Target, an SRPBCC family protein from Bacteroidota: MTEIKSNKSCITMPISEVYAYLSVPANYEVLMPSTVRSFIATDDSATLDIQGLGSVVLAITERNEPTNIVMLPQNKVPFKFDLQWHLKSLSENETEVQAVINAELNFMMKMMAEKLLTDFLNVQVHKLSGHLK

Starting design, a 94-residue minibinder: DEEEDLEEVLERYEDFFSPKGRRIFKLARRLFRRAKRNGRLNRAIMAAIRRILRRALAFIFGDGPGGDDEDVRERELEELEEEAEELLEEVEED

The predicted pose of the binder on its target:
């Protein structure tokens, strides 16, 4: 299992508010990079049409308030993975966030995709931090 | 084992690529299979296959040359396809 982590970022907001924001799939639309051509959300899932990759349906399957959210693909994907958000309260109004992908990748696929996935996660964290300032 | 890992990628990860990227992926898979069958699967051919796949994957994620310019992206994909076809001809000689 390959673990891919974003940079950690600090948001000047209470952990409960950051968690609540990330608990709503519709809120992720403004975080998507330009390679996401289509975004449709339900209460628990988001359907992403990613340029070059096709469609992925991610659902929130674990809501470990206020520190952790786990998302899993609901449609057929070429490898087993999850996407997680980890939140840590640094102070009353400061929350540390990190996004993580855990994926079953062989060594060669890891070498080809690791930087690309890391860059994707860093964009997500960067956009989140900028949006919630 | 690089060969075993590459074979797994080529047999399992096709759906990870877009329809255009899948065309290049299939050429890379054919190149692998033909080179293996013909006794020409060497480090240079394996490196070429990895390079072609990495470039196709990077293009999909927007890290390739030209960024959002569709014409540049299309030309990059055509170059990758042409490279794969040239290698196929090379491994089929004799």
């Amino acid at each position: 299992m390959t673990e891919i982590k974003s940079n950690k970022s600090c948001i000047t907001m209470p952990i409960s508010e950051v968690y609540a924001y990330l608990s709503v799939p519709a809120n992720y639309e403004v975080l998507m990079p330009s390679t996401v051509r289509s975004f449709i959300a339900t209460d628990d899932s988001a359907t992403l049409d990613i340029q070059g990759l096709g469609s992925v349906v991610l659902a929130i399957t674990e809501r470990n308030e206020p520190t952790n959210i786990v998302m899993l693909p609901q449609n057929k994907v070429p490898f087993k993975f999850d996407l997680q958000w980890h939140l840590k309260s640094l102070s009353e109004n400061e929350t540390e966030v990190q996004a993580v992908i855990n994926a079953e990748l062989n060594f060669m696929m890891k070498m080809m995709a690791e930087k690309l996935l890391t860059d994707f996660l860093n964009v997500q964290v960067h956009k989140l931090s900028g949006h919630l300032k | 084992d690089e060969e075993e890992d590459l074979e797994e990628v080529l047999e399992r990860y096709e759906d990870f690529f877009s329809p255009k990227g899948r065309r290049i992926f299939k050429l890379a898979r054919r190149l692998f299979r033909r080179a293996k069958r013909n006794g020409r699967l060497n480090r240079a051919i394996m490196a070429a296959i990895r390079r072609i796949l990495r470039r196709a994957l990077a293009f999909i994620f927007g890290d390739g040359p030209g960024g959002d310019d569709e014409d540049v992206r299309e030309r990059e994909l055509e170059e990758l396809e042409e490279e794969a076809e040239e290698l196929l001809e090379e491994v089929e000689e004799d």

The site includes a greasy helical stretch of the target (M108, M109, M112, L116, L117) and the nearby G52, L53, P78 and F79. The binder meets it mainly with helices 1 and 3. All structures and outcomes here are computed, and none has been tested experimentally. Each mutant is built on and compared with the working design, the best one so far.

Problem: Suppose binder swaps R12E, F16I and L57I were present. Would predicted binding be poorer?

Solution: Yes, poorer. Originally, R12 hydrogen-bonds to the backbone of target P78, F16 rests on target L53, P78, F79 and M109, and L57 meets target M109 and M112. Glutamate cannot donate that bond, but the mutant has no reliable placement, so its contacts are unknown.

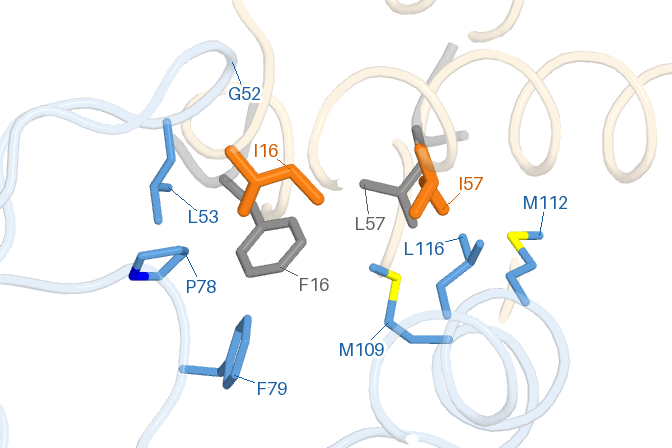
F16I and L57I near target P78, F79, M109 and M112, with old side chains gray, new ones orange and target residues blue. Throughout, dashed lines are the polar contacts of just the one model drawn; the text counts only contacts that most of the models share.

Problem: Predict the consequence of E2V, L57Q and R73T for target engagement.

Solution: Probably weaker engagement, with no dependable docking. R73T removes a positive charge near target R37, and E2V alters a contact with target M108. L57Q puts a polar amide where leucine meets methionines, a plausible but unisolated cost.

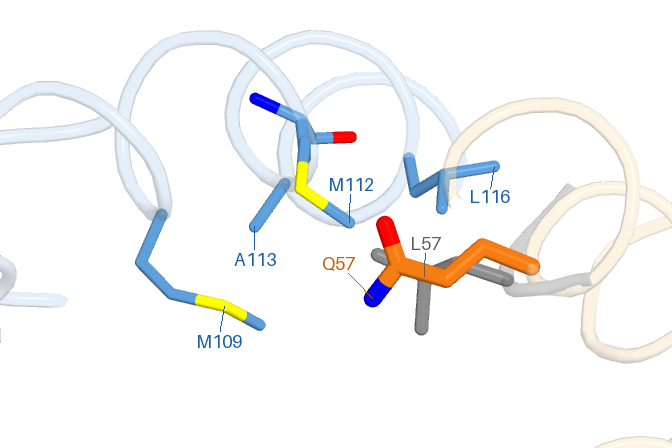
L57Q beside target M109, M112, A113 and L116.

Problem: Categorise E2D, R12L and L57S together by predicted effect: affinity-enhancing, affinity-reducing or affinity-neutral.

Solution: Affinity-reducing, by prediction. The binding geometry is again uncertain. Leucine cannot reproduce R12's hydrogen bond, while aspartate and serine offer less surface to the target's methionines than the residues they replace.

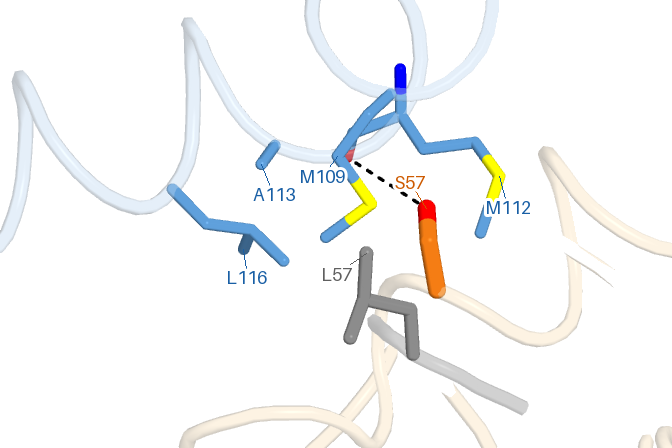
L57S beside target M109, M112, A113 and L116.

Problem: What happens to modelled binding if we go with D5R, F16W and R54Y?

Solution: It is predicted to weaken. In the working design, D5 sits against target N106 and M108, and R54 against target M112. Reversing a charge or enlarging F16's ring could disturb the fit, but there is no trustworthy complex to inspect.

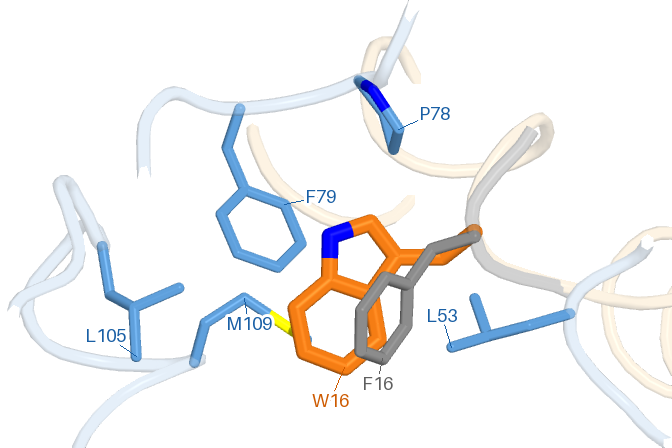
F16W among target L53, P78, F79 and M109.

Problem: Suppose S18I, L57Q and R73K were present. Would we expect a poorer binder?

Solution: Yes, a poorer one is expected, and its position on the target is unresolved. Binder loop residue S18 has a backbone hydrogen bond with target G52, which branched isoleucine might strain. L57Q again makes a greasy contact polar, while R73K preserves the charge. The starting design remains the working design.

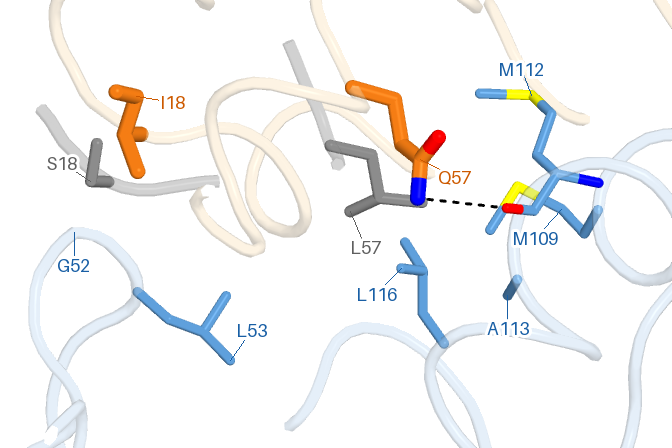
L57Q and S18I with target G52, L53, M109 and M112.

Problem: Predict how E14V, I60F and D63L affect target engagement.

Solution: Probably stronger engagement, and all three are kept. D63 holds a negative charge near target D119, whereas L63 nestles against target L116, D119 and F120, plausibly exchanging repulsion for hydrophobic contact. F60 retains isoleucine's contacts with target G52 and L53 and adds a backbone hydrogen bond to target T35. Position 14 makes no lasting contact.

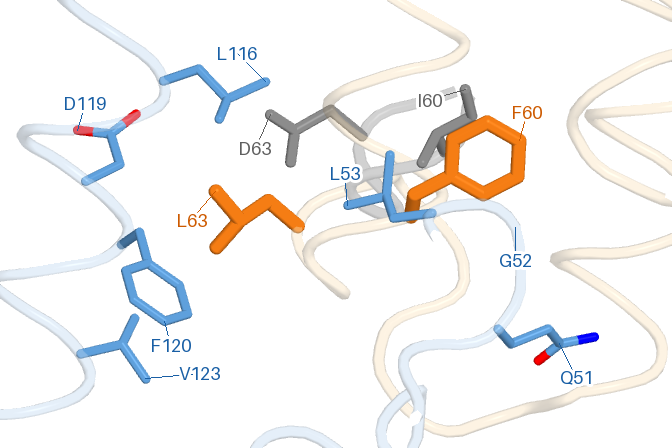
I60F and D63L with target G52, L53, L116, D119 and F120.

Problem: Is the combination E2M, R50A and R54H predicted to enhance affinity, reduce it or leave it alone?

Solution: It is predicted to enhance affinity, and joins the working design. Where R54 only grazes the target, H54 hydrogen-bonds to the backbone of target M112 and leans on L116. Binder A50 keeps target M112 but loses M108, which binder position 2 still touches. Shedding long, charged side chains may suit this oily helix.

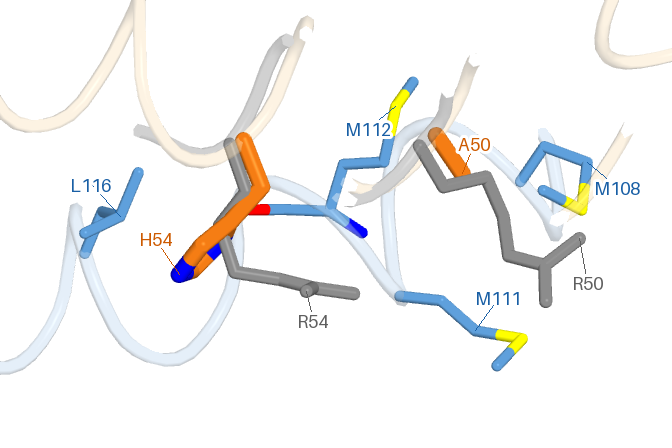
R50A and R54H with target M108, M111, M112 and L116.

Problem: What happens to predicted binding with A47M?

Solution: It improves in the prediction, and the swap stays. Alanine in binder helix 3 makes no sustained contact, while methionine reaches target M111. This swap comes alone, so it earns the credit, probably by covering more hydrophobic surface.

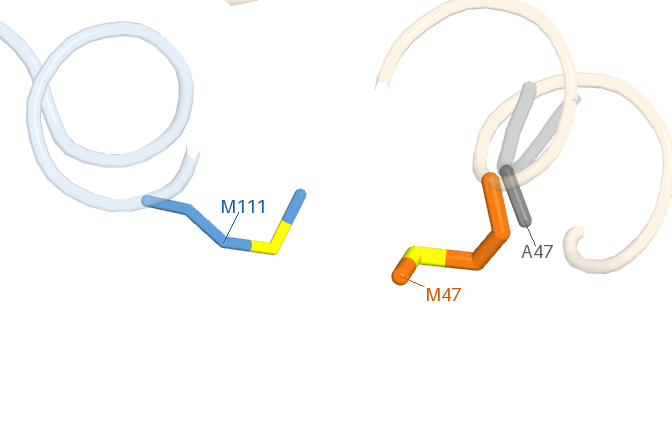
A47M beside target M111.

Problem: Suppose the binder carried N42T, L53G and E74D. Would its computed binding be poorer?

Solution: No, it computes as better, and these swaps carry forward. Binder positions 42 and 74 stay clear of the target. Binder G53 gives up most of leucine's contact with target M112, and binder L57 now engages that methionine. Extra room may help, though the contacts do not clearly explain the gain.

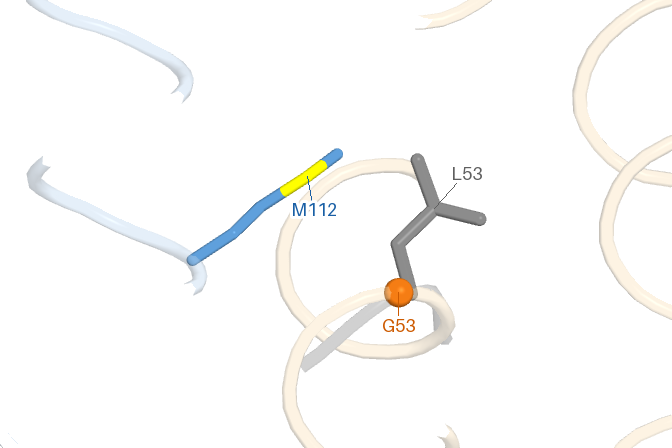
Binder L53G beside target M112.

Problem: Predict the consequence of F16T and F60V for engagement.

Solution: Probably much weaker engagement. F16 spans target K76, V77 and P78, but threonine reaches only P78. V60 keeps target G52 while losing target L53 and the backbone bond to T35. Small branched side chains apparently cover too little here, though the two effects cannot be separated.

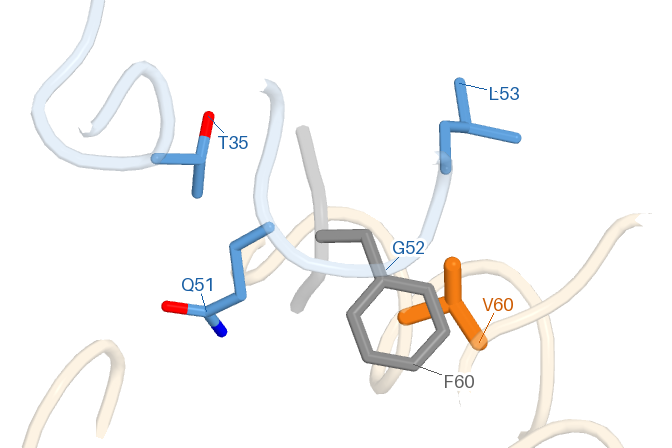
F60V with target T35, Q51, G52 and L53.

Problem: Categorise the expected effect of F17H on affinity.

Solution: Affinity-neutral, as modelled, so F17 stays. The more polar histidine scarcely reaches target L53, which phenylalanine rests against. Binder Y13 and F16 pick up that leucine, perhaps compensating.

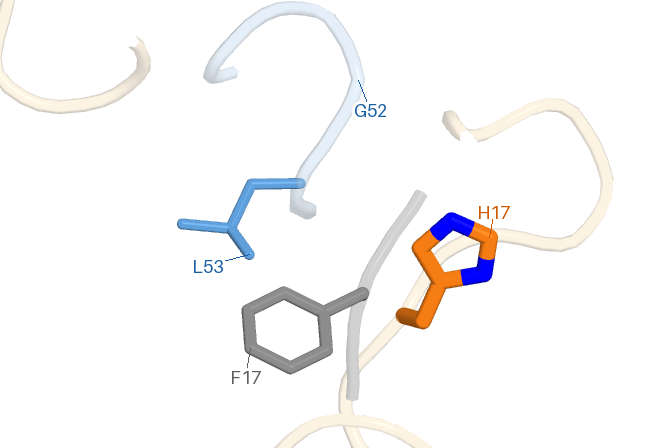
F17H near target G52 and L53.

Problem: What does the prediction say if we go with G21E, F60V and E70Q?

Solution: Predicted binding gets weaker. The binder shifts, and V60 trades the ring's contacts for a backbone hydrogen bond with target L53. E21 loses glycine's faint touch on target G52, and Q70 remains peripheral. Binder D15 gains a salt bridge to target K76, but S18 loses its backbone bond to target G52.

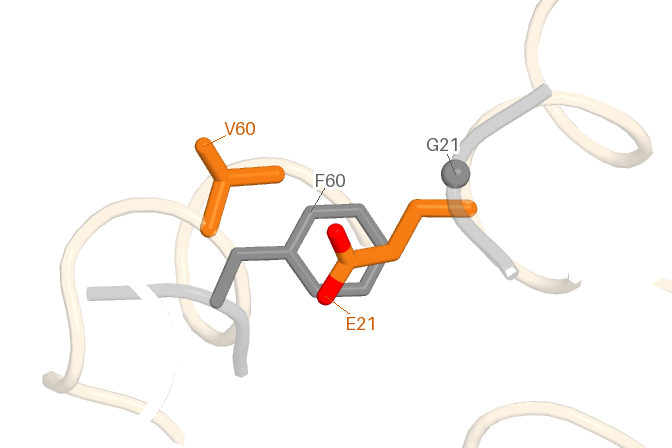
F60V and G21E, with the old binder laid onto the new pose and no target residue close enough to draw.

Problem: Suppose E70Q were present alone. Would the modelled binder be poorer?

Solution: No, it is predicted to be about as good as before, and is not adopted. Glutamate in helix 4 skims target R37 and Q51, and glutamine skims only Q51. The previous loss therefore more likely comes from G21E, F60V or both.

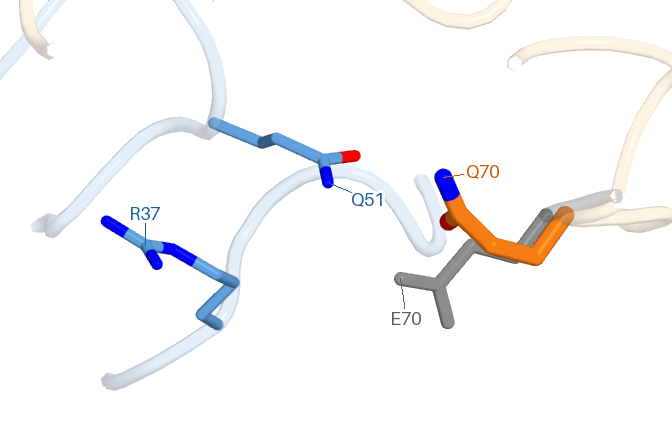
E70Q near target R37 and Q51.

Problem: Predict the effect of M2N, D5V and L57M on engagement.

Solution: Probably far weaker engagement. N2 moves from target M108 to F107. V5 remains in contact but lacks D5's hydrogen bonds to target N106 and F107. M57 leaves target M112 and just brushes L116. Polar anchoring and hydrophobic fit both seem to suffer.

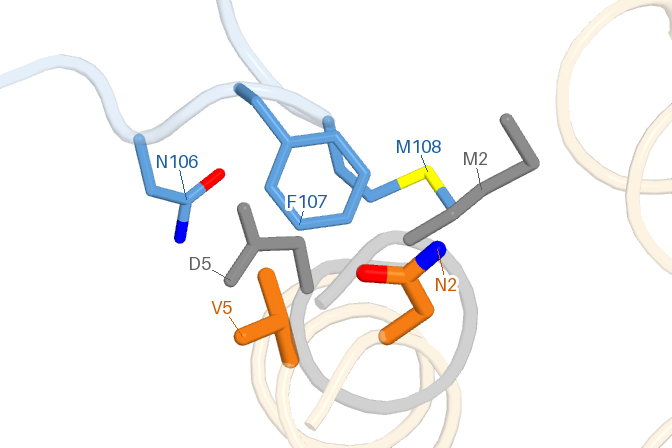
D5V and M2N with target N106, F107 and M108.

Problem: Do V9A and A84M count as enhancing, reducing or neutral for predicted affinity?

Solution: Predicted affinity-enhancing, and both enter the working design. A9 keeps valine's contact with target M109 but releases M112, which binder Y13 takes up. Binder R12 also gains target M109. A smaller side chain may let helix 1 settle differently, although M84, away from the interface, could contribute indirectly.

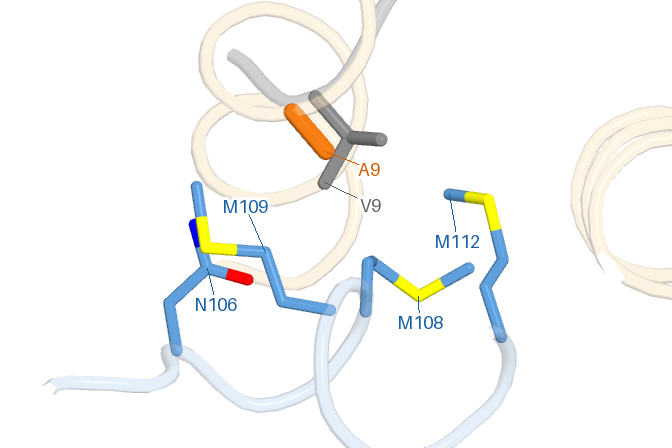
V9A with target N106, M108, M109 and M112.

Problem: What happens to computed binding if we go with D15E and G21Y?

Solution: It is predicted to get much weaker. E15 turns a marginal contact with target K76 into a salt bridge, and Y21 lies on target G52 and L53, which glycine hardly reaches. However, binder S18 loses a hydrogen bond to target L53's backbone, and F60 loses target G54. The added bulk may displace useful neighbours.

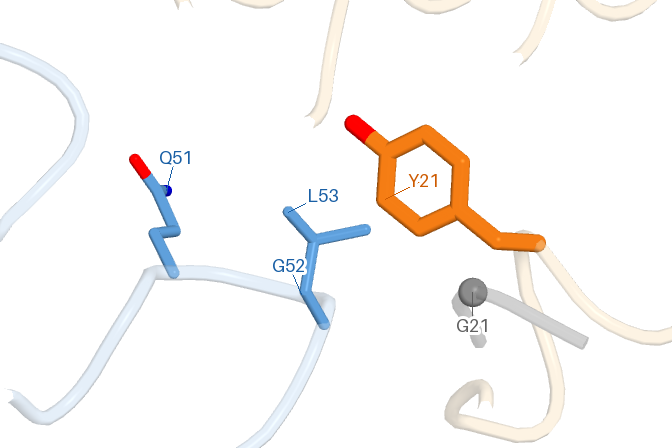
G21Y beside target Q51, G52 and L53.

Problem: Suppose D5Y and L6V were present. Is a poorer binder predicted?

Solution: Yes, the prediction is poorer. Y5 preserves the backbone bond to target N106 but loses aspartate's bond to F107 and its contact with M108. V6, like leucine, touches target M108. Farther away, binder F60 loses target I50 and G54, and F61 loses target L117, suggesting the disturbance spreads.

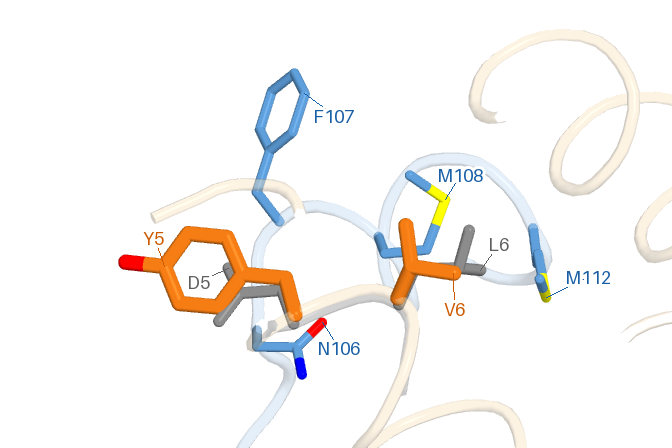
D5Y and L6V with target N106, F107, M108 and M112.

Problem: Predict the consequence of F17Y for target engagement.

Solution: Probably much weaker engagement. Tyrosine presses on target L53, which F17 by now only grazes, yet binder F60 loses target I50 and G54, and F61 loses target F120. Since the smaller histidine is tolerated in an earlier design, the hydroxyl's extra reach seems a likelier problem than polarity alone.

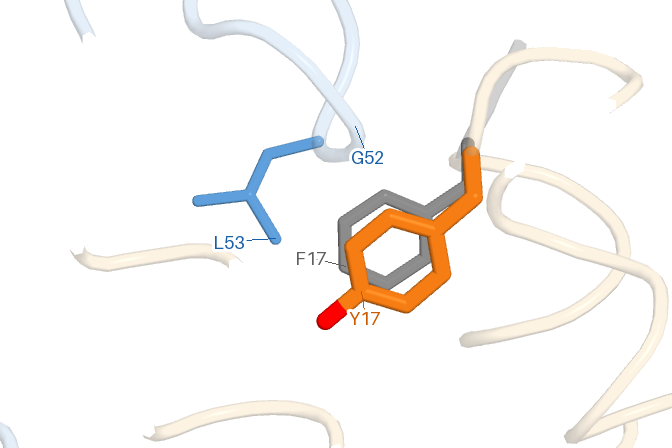
F17Y near target G52 and L53.

Problem: Categorise Y13F, G21Y and F61L by expected effect on affinity.

Solution: Affinity-reducing, in the prediction. F13 preserves tyrosine's contacts with target P78 and M112. Y21 adds bulk against target Q51 and G52, and binder F60 again loses target G54. L61 keeps target L116 but, unlike phenylalanine, misses L117 and F120. Crowding, lost coverage or both could be responsible.

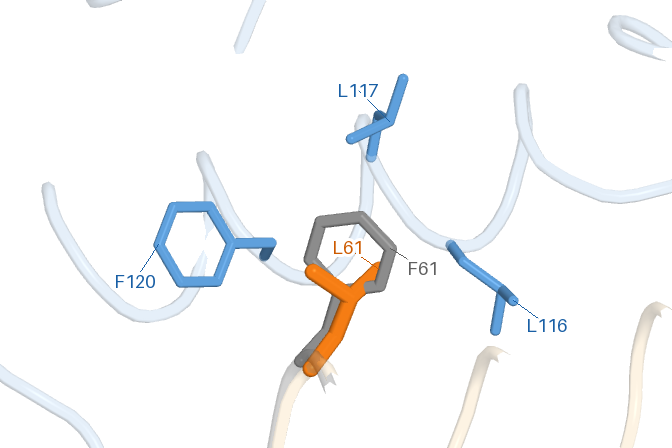
F61L with target L116, L117 and F120.

The best design overall is the one completed by V9A and A84M. It is predicted to bind far better than the start, with a confidently modelled interface.

Final design: DMEEDLEEALERYVDFFSPKGRRIFKLARRLFRRAKRNGRLTRAIMMAIARIGHRALAFFFGLGPGGDDEDVRDRELEELEEEMEELLEEVEED

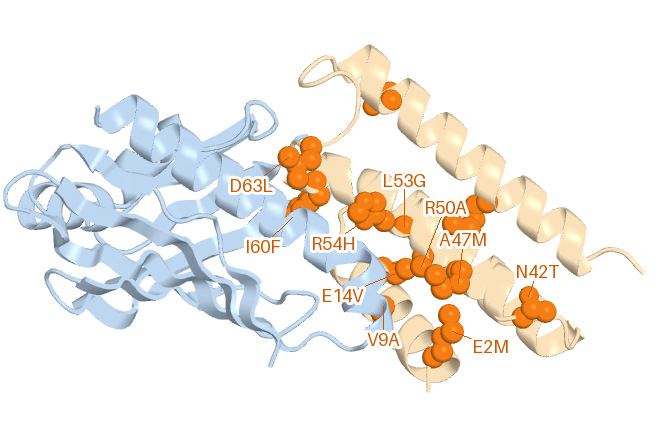
The final complex, with the target pale blue, the binder pale orange and side chains that differ from the start as orange spheres.

The predictions favor broad hydrophobic coverage of the target's helical stretch: binder M2 and L6 on target M108, M47 on M111, L57 on M112, and F61 and L63 around L116 to F120. They favor aromatic rings at binder 16, over target S55, V56, V77 and P78, and at binder 60, over target I50 and G54. Binder D5, R12, S18 and H54 add hydrogen bonds to the target's backbone, while small residues at binder 9, 21, 50 and 53 appear to leave useful room.

They disfavor tyrosine at binder 17 and, less certainly because the swaps come in groups, bulk at 21, smaller side chains at 16, 60 or 61, replacing D5 or L57, and a negative charge facing target D119. A new contact seems worthwhile only when the surrounding fit survives.